Engineer: How does a binder hold on to exposed strands where greasy side chains lie among arginines and glutamates? That is the problem on large ribosomal subunit protein uL24 from a Planctomycetota bacterium.

The target sequence is: MTIKSQKAKIHEGRPPKCHIRTGDSVVLLTGPKDRRGQTGTVIRVFPRRQRALVEGPCSAVDTRHVKANPQANVEGGRVTRLRTIHISNLALLDPETGKPTRVRRERNDDGKVVRVSKKSGHRFEVQ

The starting minibinder, 63 residues long, is: DEELIEYLRNNPEESMKRLKRLFGIDIYDLDDDYVFVVEYKSGIKAYFYYDGDRVRADVRRLN

Predicted complex (target, then binder):
């Protein structure tokens, strides 16, 4: 409607909430028995889809080494098919307890936002 | 390798379609929750995925 509907501008730029970040160690809470309870490292988060690309034992992975393939525009190398995981099925791994945890956000002495484990108080690495 | 990066960014649908054929996946399935990660010998890494609206390619240069 007007310039004041530019409050939607604030909403348009804000991504959906996500408790995990690229680089986190996570554990799969649900899924097939051979992957449930297993861990992995978050490679990429898809906030709008609420999914994460995770590499590690918790992920369904199919990796192939291929020669150059004109159909796939591949110069030769490694091609990996990964199934993303909905973030509701992932929990951040608390390194102090070895168990899944939820986090809260705090501002540290340097003014940066830090995720803090609700269970142990462990302060996760910034960035 | 700038030419490869530009091609991948401009042709994500064709690239992902070819990757789906490589893995025997129906090329018409746009609701696929898979991400294809390709590590090129040239040091380029590409992620091909469906974002819910269209196919995207996220292309990175490894140092």
């Amino acid at each position: 409607m007007t310039i004041k509907s530019q409050k939607a501008k604030i909403h348009e730029g804000r991504p959906p909430k996500c408790h995990i970040r690229t680089g986190d160690s996570v554990v799969l809470l649900t899924g097939p028995k051979d992957r449930r309870g297993q861990t992995g490292t978050v490679i990429r988060v898809f906030p709008r889809r609420q999914r994460a690309l995770v590499e590690g034992p918790c992920s369904a992975v199919d990796t192939r080494h291929v020669k150059a393939n004109p159909q796939a525009n591949v110069e030769g190398g490694r091609v990996t098919r990964l199934r993303t995981i909905h973030i509701s099925n992932l929990a951040l791994l608390d390194p102090e307890t070895g168990k899944p945890t939820r986090v809260r956000r705090e501002r540290n002495d340097d003014g940066k936002v830090v995720r803090v484990s609700k269970k142990s108080g462990h302060r996760f690495e910034v960035q | 390798d700038e030419e490869l990066i530009e091609y991948l960014r401009n042709n994500p649908e064709e690239s992902m379609k070819r990757l789906k054929r490589l893995f025997g996946i129906d090329i018409y399935d746009l609701d696929d929750d898979y991400v294809f990660v390709v590590e090129y010998k040239s040091g380029i890494k590409a992620y091909f995925y469906y974002d819910g609206d269209r196919v995207r390619a996220d292309v990175r240069r490894l140092n």

Analyst: It has to satisfy backbone groups and cover nonpolar surface while accommodating the charges. All structures and binding effects here are a model's predictions, plausible but unmeasured. At the start, the binder's first strand pairs with a target strand, binder V35 with target L82 and binder V37 with target T80. Each step edits the parent, meaning the best design so far.

Engineer: Does F36W push the binder's affinity up or down?

Analyst: Neither direction, the prediction suggests. On the first strand, F36 rests against target R81. Tryptophan also reaches target V79 and T80, but the wider coverage brings no evident benefit, so phenylalanine stays.

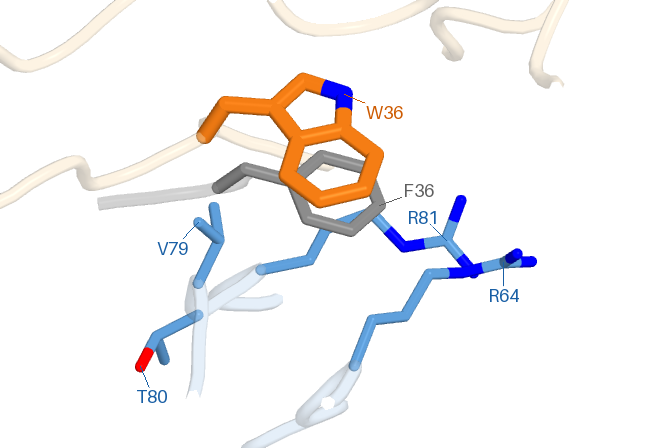
F36W beside target R64, V79, T80 and R81, with the old side chain gray, the new one orange and target residues blue. Here and below, any dashes link polar atoms that lie close in one sampled model; only those that persist from model to model count as bonds in the text.

Engineer: Does V38Y gain or lose affinity compared with the parent?

Analyst: Neither; predicted affinity is conserved. This first-strand valine touches target V74. Tyrosine instead meets target V66, R78 and V79 and hydrogen-bonds to the backbone of E75 and G77. A busier interface need not be a better one, and the edit is dropped.

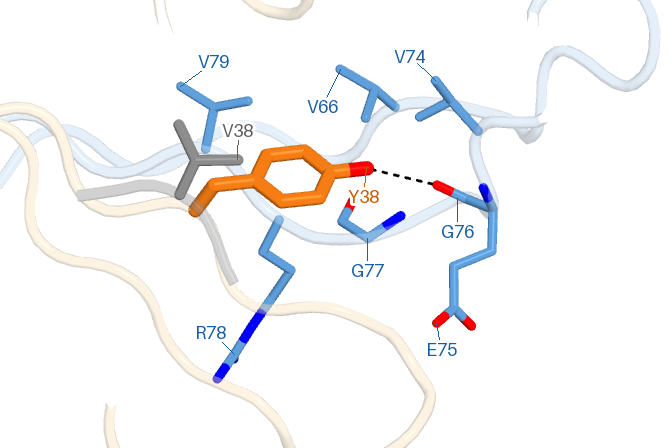
V38Y with target V66 and the stretch from V74 to V79.

Engineer: Choose a label for K41D: beneficial, detrimental or neutral.

Analyst: Beneficial, by a large predicted margin. The lysine, in the loop after the first strand, only grazes target E75. Aspartate settles against target G76, and their backbones form a hydrogen bond. Binder L19 and L22 also gain contacts with target V79 and V66, although binder D58 loses its salt bridge to target R44. The short side chain may favor a loop shape that extends the strand pairing. This becomes the parent.

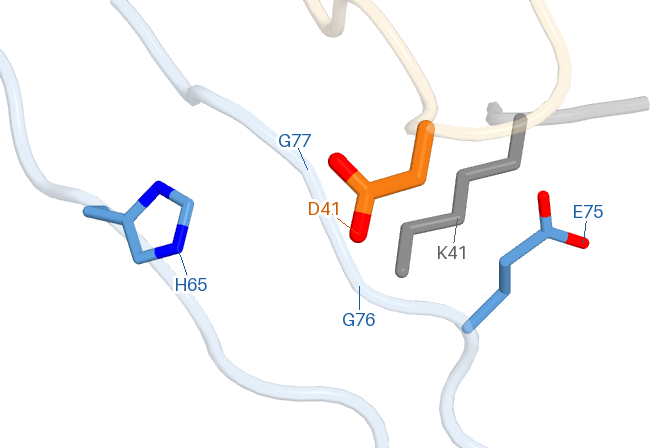
K41D with target H65, E75, G76 and G77.

Engineer: My colleague thinks Y49F binds more poorly than the parent. What is your opinion?

Analyst: Predicted binding is comparable. On the second strand, Y49 lies against target R44, F46 and L53 and hydrogen-bonds to R44. Phenylalanine keeps only the packing with R44 and F46, which suggests the hydroxyl is dispensable. The parent stands.

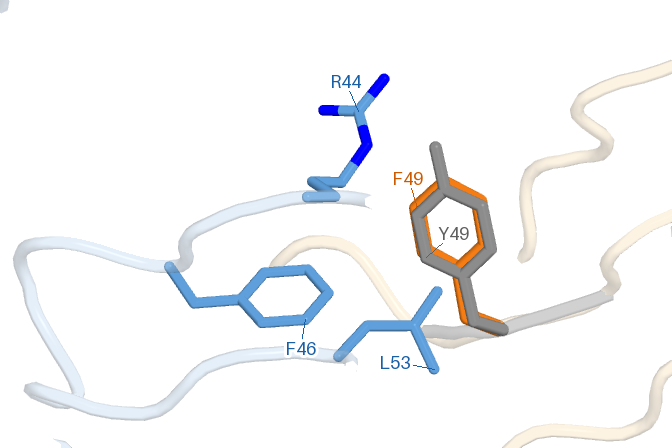
Y49F with target R44, F46 and L53.

Engineer: How should I44V rank against the parent?

Analyst: Level with it, as modelled. Neither side chain at this second-strand position keeps a steady contact with the target, so trimming it plausibly matters little. Isoleucine remains.

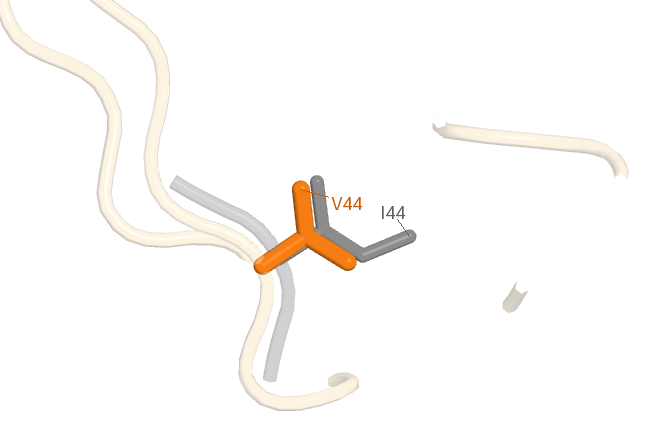
I44V, with no target residue close enough to draw.

Engineer: Which way does L4H move affinity?

Analyst: Neither way, in the prediction. Leucine in the first helix just brushes target E75. Histidine makes fuller contact with that glutamate, to no apparent advantage, and is not kept.

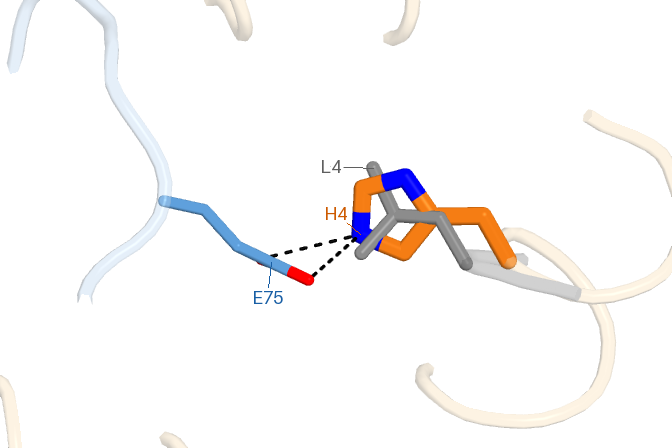
L4H with target E75.

Engineer: Is affinity gained or lost with Y50Q?

Analyst: It is predicted to be lost. This second-strand tyrosine only skims target F46 and R49, and glutamine has no lasting contact. Elsewhere, binder Y47 comes away from target E55, but these small changes do not clearly explain the result. Tyrosine stays.

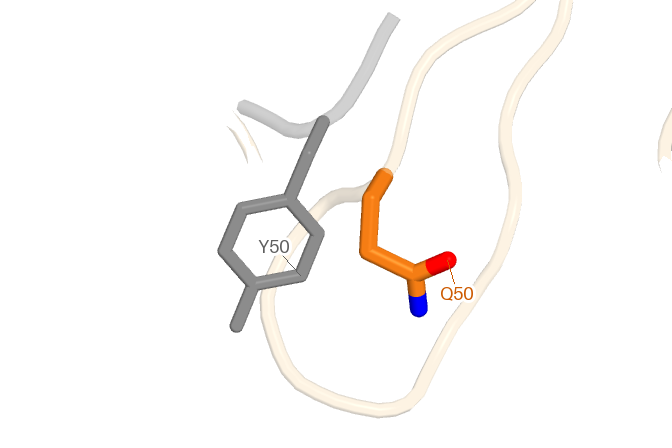
Y50Q, with no target residue near enough to show.

Engineer: Is V38A beneficial, detrimental or neutral?

Analyst: Neutral, by computation. In this parent, V38 sits against target V79, while alanine hardly reaches R78 or V79. Binder F36 picks up contact with V79 and may compensate. Valine is retained, though the position tolerates both larger and smaller residues.

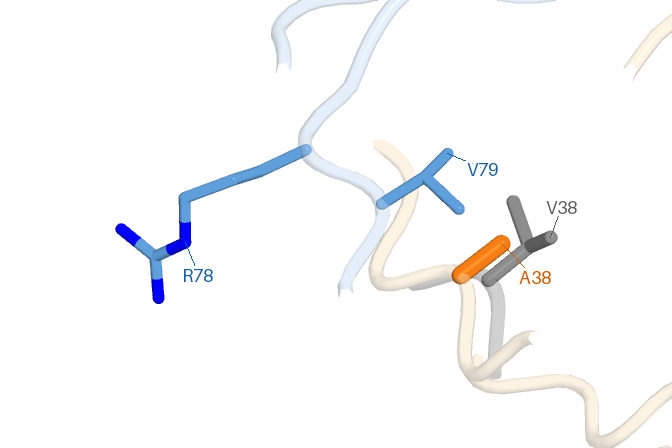
V38A with target R78 and V79.

Engineer: Is my colleague right to expect poorer binding from Y49V?

Analyst: Yes, the prediction agrees. Valine still touches target F46, but gives up the tyrosine's contacts with R44 and L53. Since phenylalanine is tolerated, the likely loss is a broad ring that spans R44 and F46. The edit is discarded.

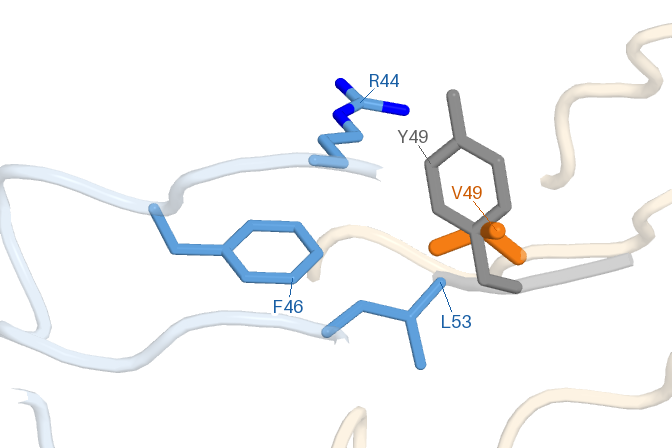
Y49V with target R44, F46 and L53.

Engineer: Where does Y40T rank against the parent?

Analyst: Below it in predicted binding, so Y40 stays. Both residues, at the end of the first strand, lean on target E75. Elsewhere, binder L22 loses a backbone hydrogen bond to target R64, and binder D33 a salt bridge to target R49, while other contacts form. Short, branched threonine may seat the binder differently.

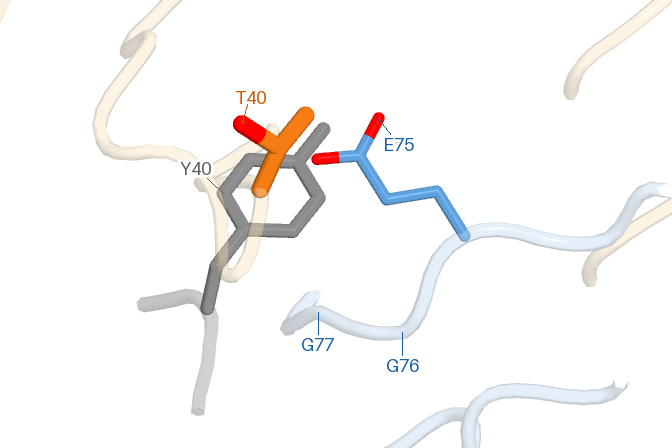
Y40T with target E75, G76 and G77.

Engineer: Does R18A send affinity up or down?

Analyst: Neither, it seems from the model. Arginine in the second helix hydrogen-bonds to the backbone of target N73, and alanine loses touch with the target. A bond between a flexible side chain and a loop may be worth little. The parent is unchanged.

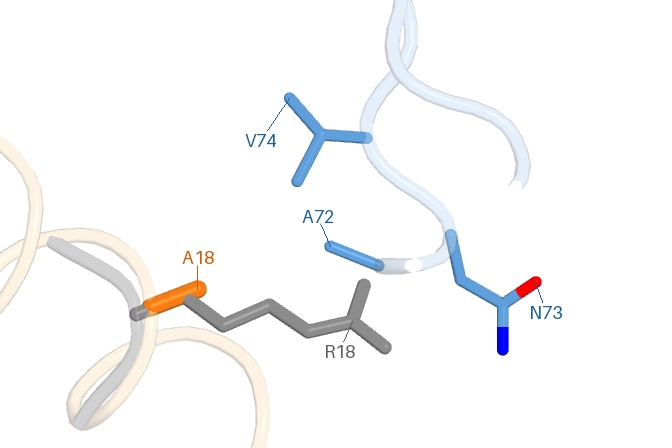
R18A with target A72, N73 and V74.

Engineer: Explain whether S42A gains or loses affinity.

Analyst: It loses predicted affinity. This loop serine hydrogen-bonds to target E75 through both backbone and side chain. Alanine keeps neither bond, and binder Y49 also slips off target F46 and L53. A polar residue may help position the loop, and serine is kept.

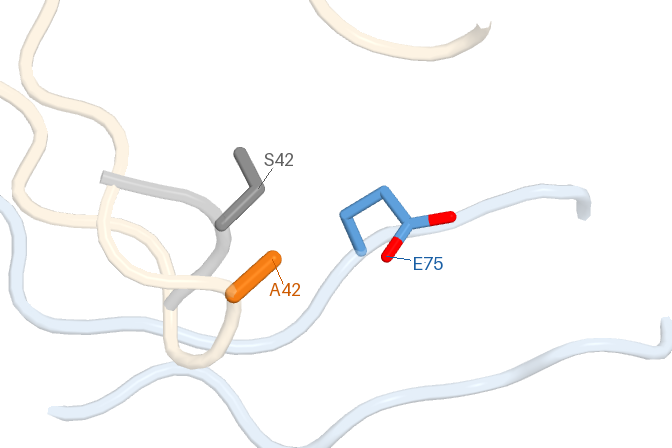
S42A with target E75.

Engineer: Which label suits Y49E?

Analyst: Detrimental, as predicted. Glutamate forms a salt bridge with target R44 but abandons the ring's packing, and binder D33 loses its salt bridges to target R49 and R51. Matching a charge apparently cannot replace covering this partly greasy patch. Y49 remains.

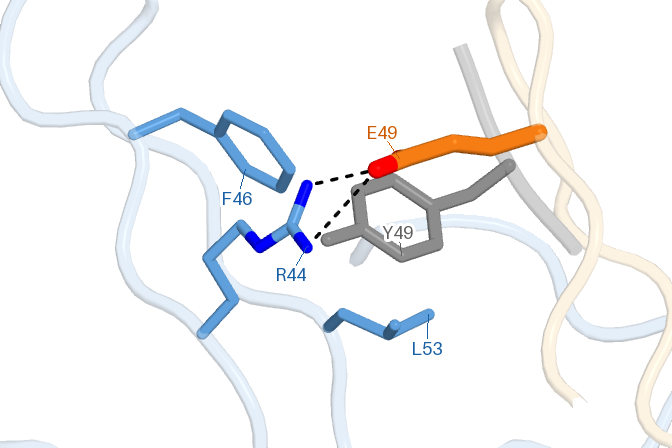
Y49E with target R44, F46 and L53.

Engineer: My colleague suspects that S42N weakens binding. Does it?

Analyst: No, modelled binding is comparable, although asparagine scarcely touches target E75. The serine's hydrogen bonds therefore cannot fully explain the alanine result. Serine and asparagine are both polar and common in turns, so loop shape may matter more. The parent stands.

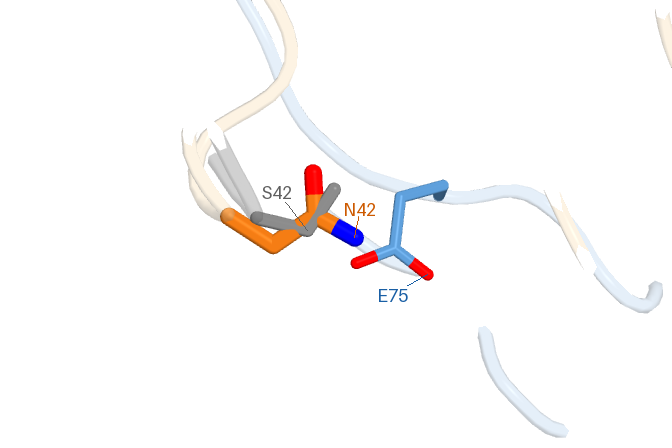
S42N with target E75.

Engineer: How does Y40H compare with the parent?

Analyst: It ranks below it in the prediction and is dropped. Histidine keeps the contact with target E75 and adds a hydrogen bond. Meanwhile, the second helix's contacts shift: binder L19 leaves target V79, and binder L22 leaves R64 and V66, as binder F23 moves onto V66. That rearrangement may outweigh the new bond.

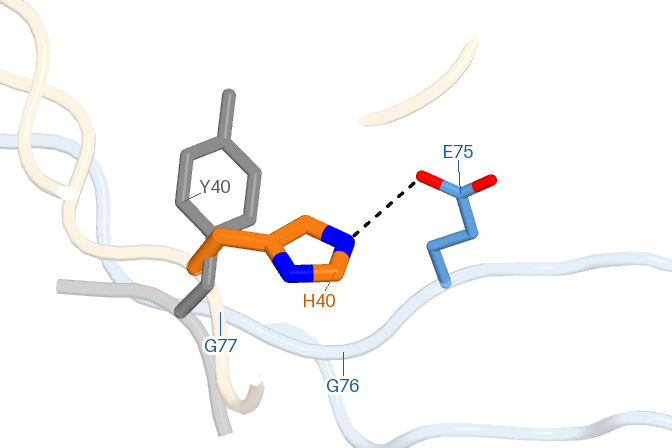
Y40H with target E75, G76 and G77.

Engineer: Does Y49R raise or lower affinity?

Analyst: It lowers computed affinity. Arginine still lies against target R44 and F46, but loses the hydrogen bond and the L53 contact, and brings a positive charge beside R44. Phenylalanine has the same packing partners without penalty, so repulsion is a plausible cause. Tyrosine stays.

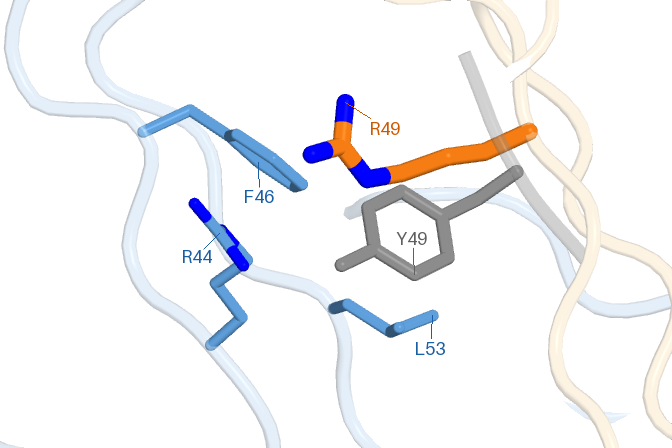
Y49R with target R44, F46 and L53.

Engineer: Does V37M gain or lose affinity?

Analyst: Neither; affinity is expected to hold. Methionine trades valine's contact with target L82 for E55 and T80. The backbone hydrogen bond to T80 survives, and may be what counts at this first-strand position. The edit is not carried forward.

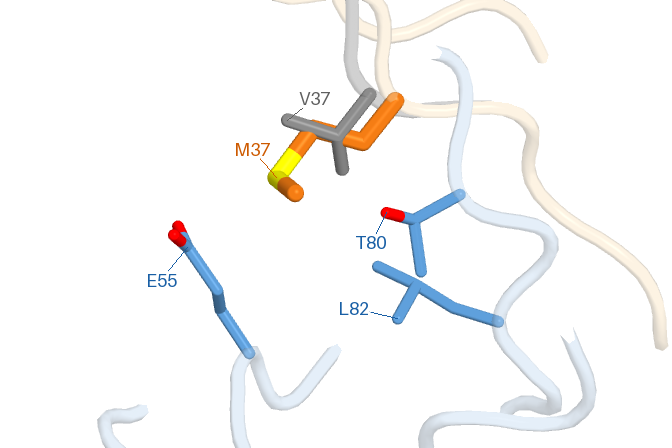
V37M with target E55, T80 and L82.

Engineer: How would you label Y34L?

Analyst: Beneficial, in the prediction. At the start of the first strand, tyrosine contacts target R81 and R83 and hydrogen-bonds to R83. Leucine keeps only the R81 contact. A smaller residue may fit more easily beside these arginines, though the contacts alone do not explain the gain. This becomes the parent, with K41D retained.

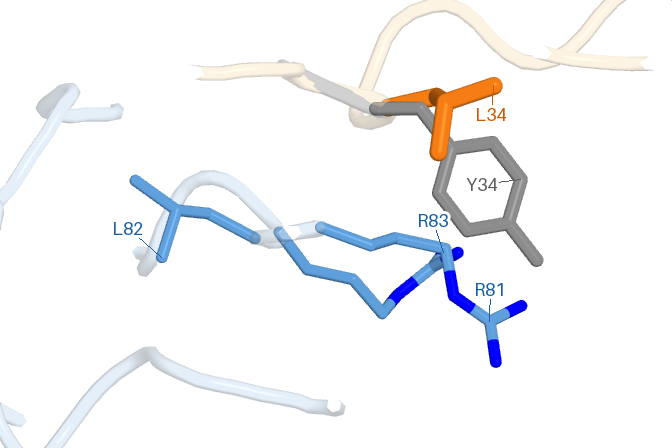
Y34L with target R81, L82 and R83.

Engineer: Does Y40K bind more poorly than this parent, as my colleague believes?

Analyst: No, predicted binding is similar, and the parent stands. Lysine lies against target E75, as tyrosine does. Its long chain and complementary charge may let it substitute where threonine and histidine fall short, although those edits belong to the previous parent.

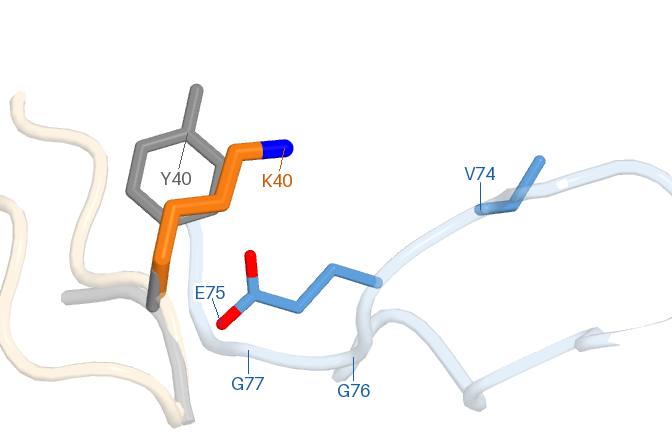
Y40K with target V74, E75, G76 and G77.

Engineer: Which design comes out best overall?

Analyst: The one carrying K41D and Y34L. It is predicted to bind far better than the start, and its interface is modelled with confidence.

Its sequence is: DEELIEYLRNNPEESMKRLKRLFGIDIYDLDDDLVFVVEYDSGIKAYFYYDGDRVRADVRRLN

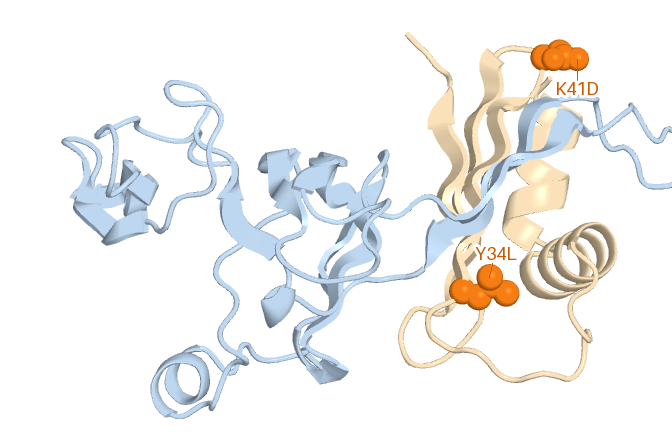
The whole final complex, with the target pale blue, the binder pale orange, and the side chains changed by Y34L and K41D as orange spheres.

Engineer: What does this target want from a binder?

Analyst: The predictions favor extended backbone pairing, with binder D33, V35, V37, E39 and D41 meeting target T84, L82, T80, R78 and G76. Acidic side chains at binder 31, 33 and 39 pair with target arginines, though no edit tests them. Aspartate is strongly favored over lysine at binder 41, and leucine over tyrosine at 34.

They also favor an uncharged aromatic ring at binder 49, across target R44 and F46. Near target E75, they prefer tyrosine or lysine at binder 40 and a small polar residue at 42. On the binder, they argue against valine or either charge at 49, threonine or histidine at 40, alanine at 42 and glutamine at 50. Extra bulk at binder 36 to 38 adds contacts without improving predicted binding.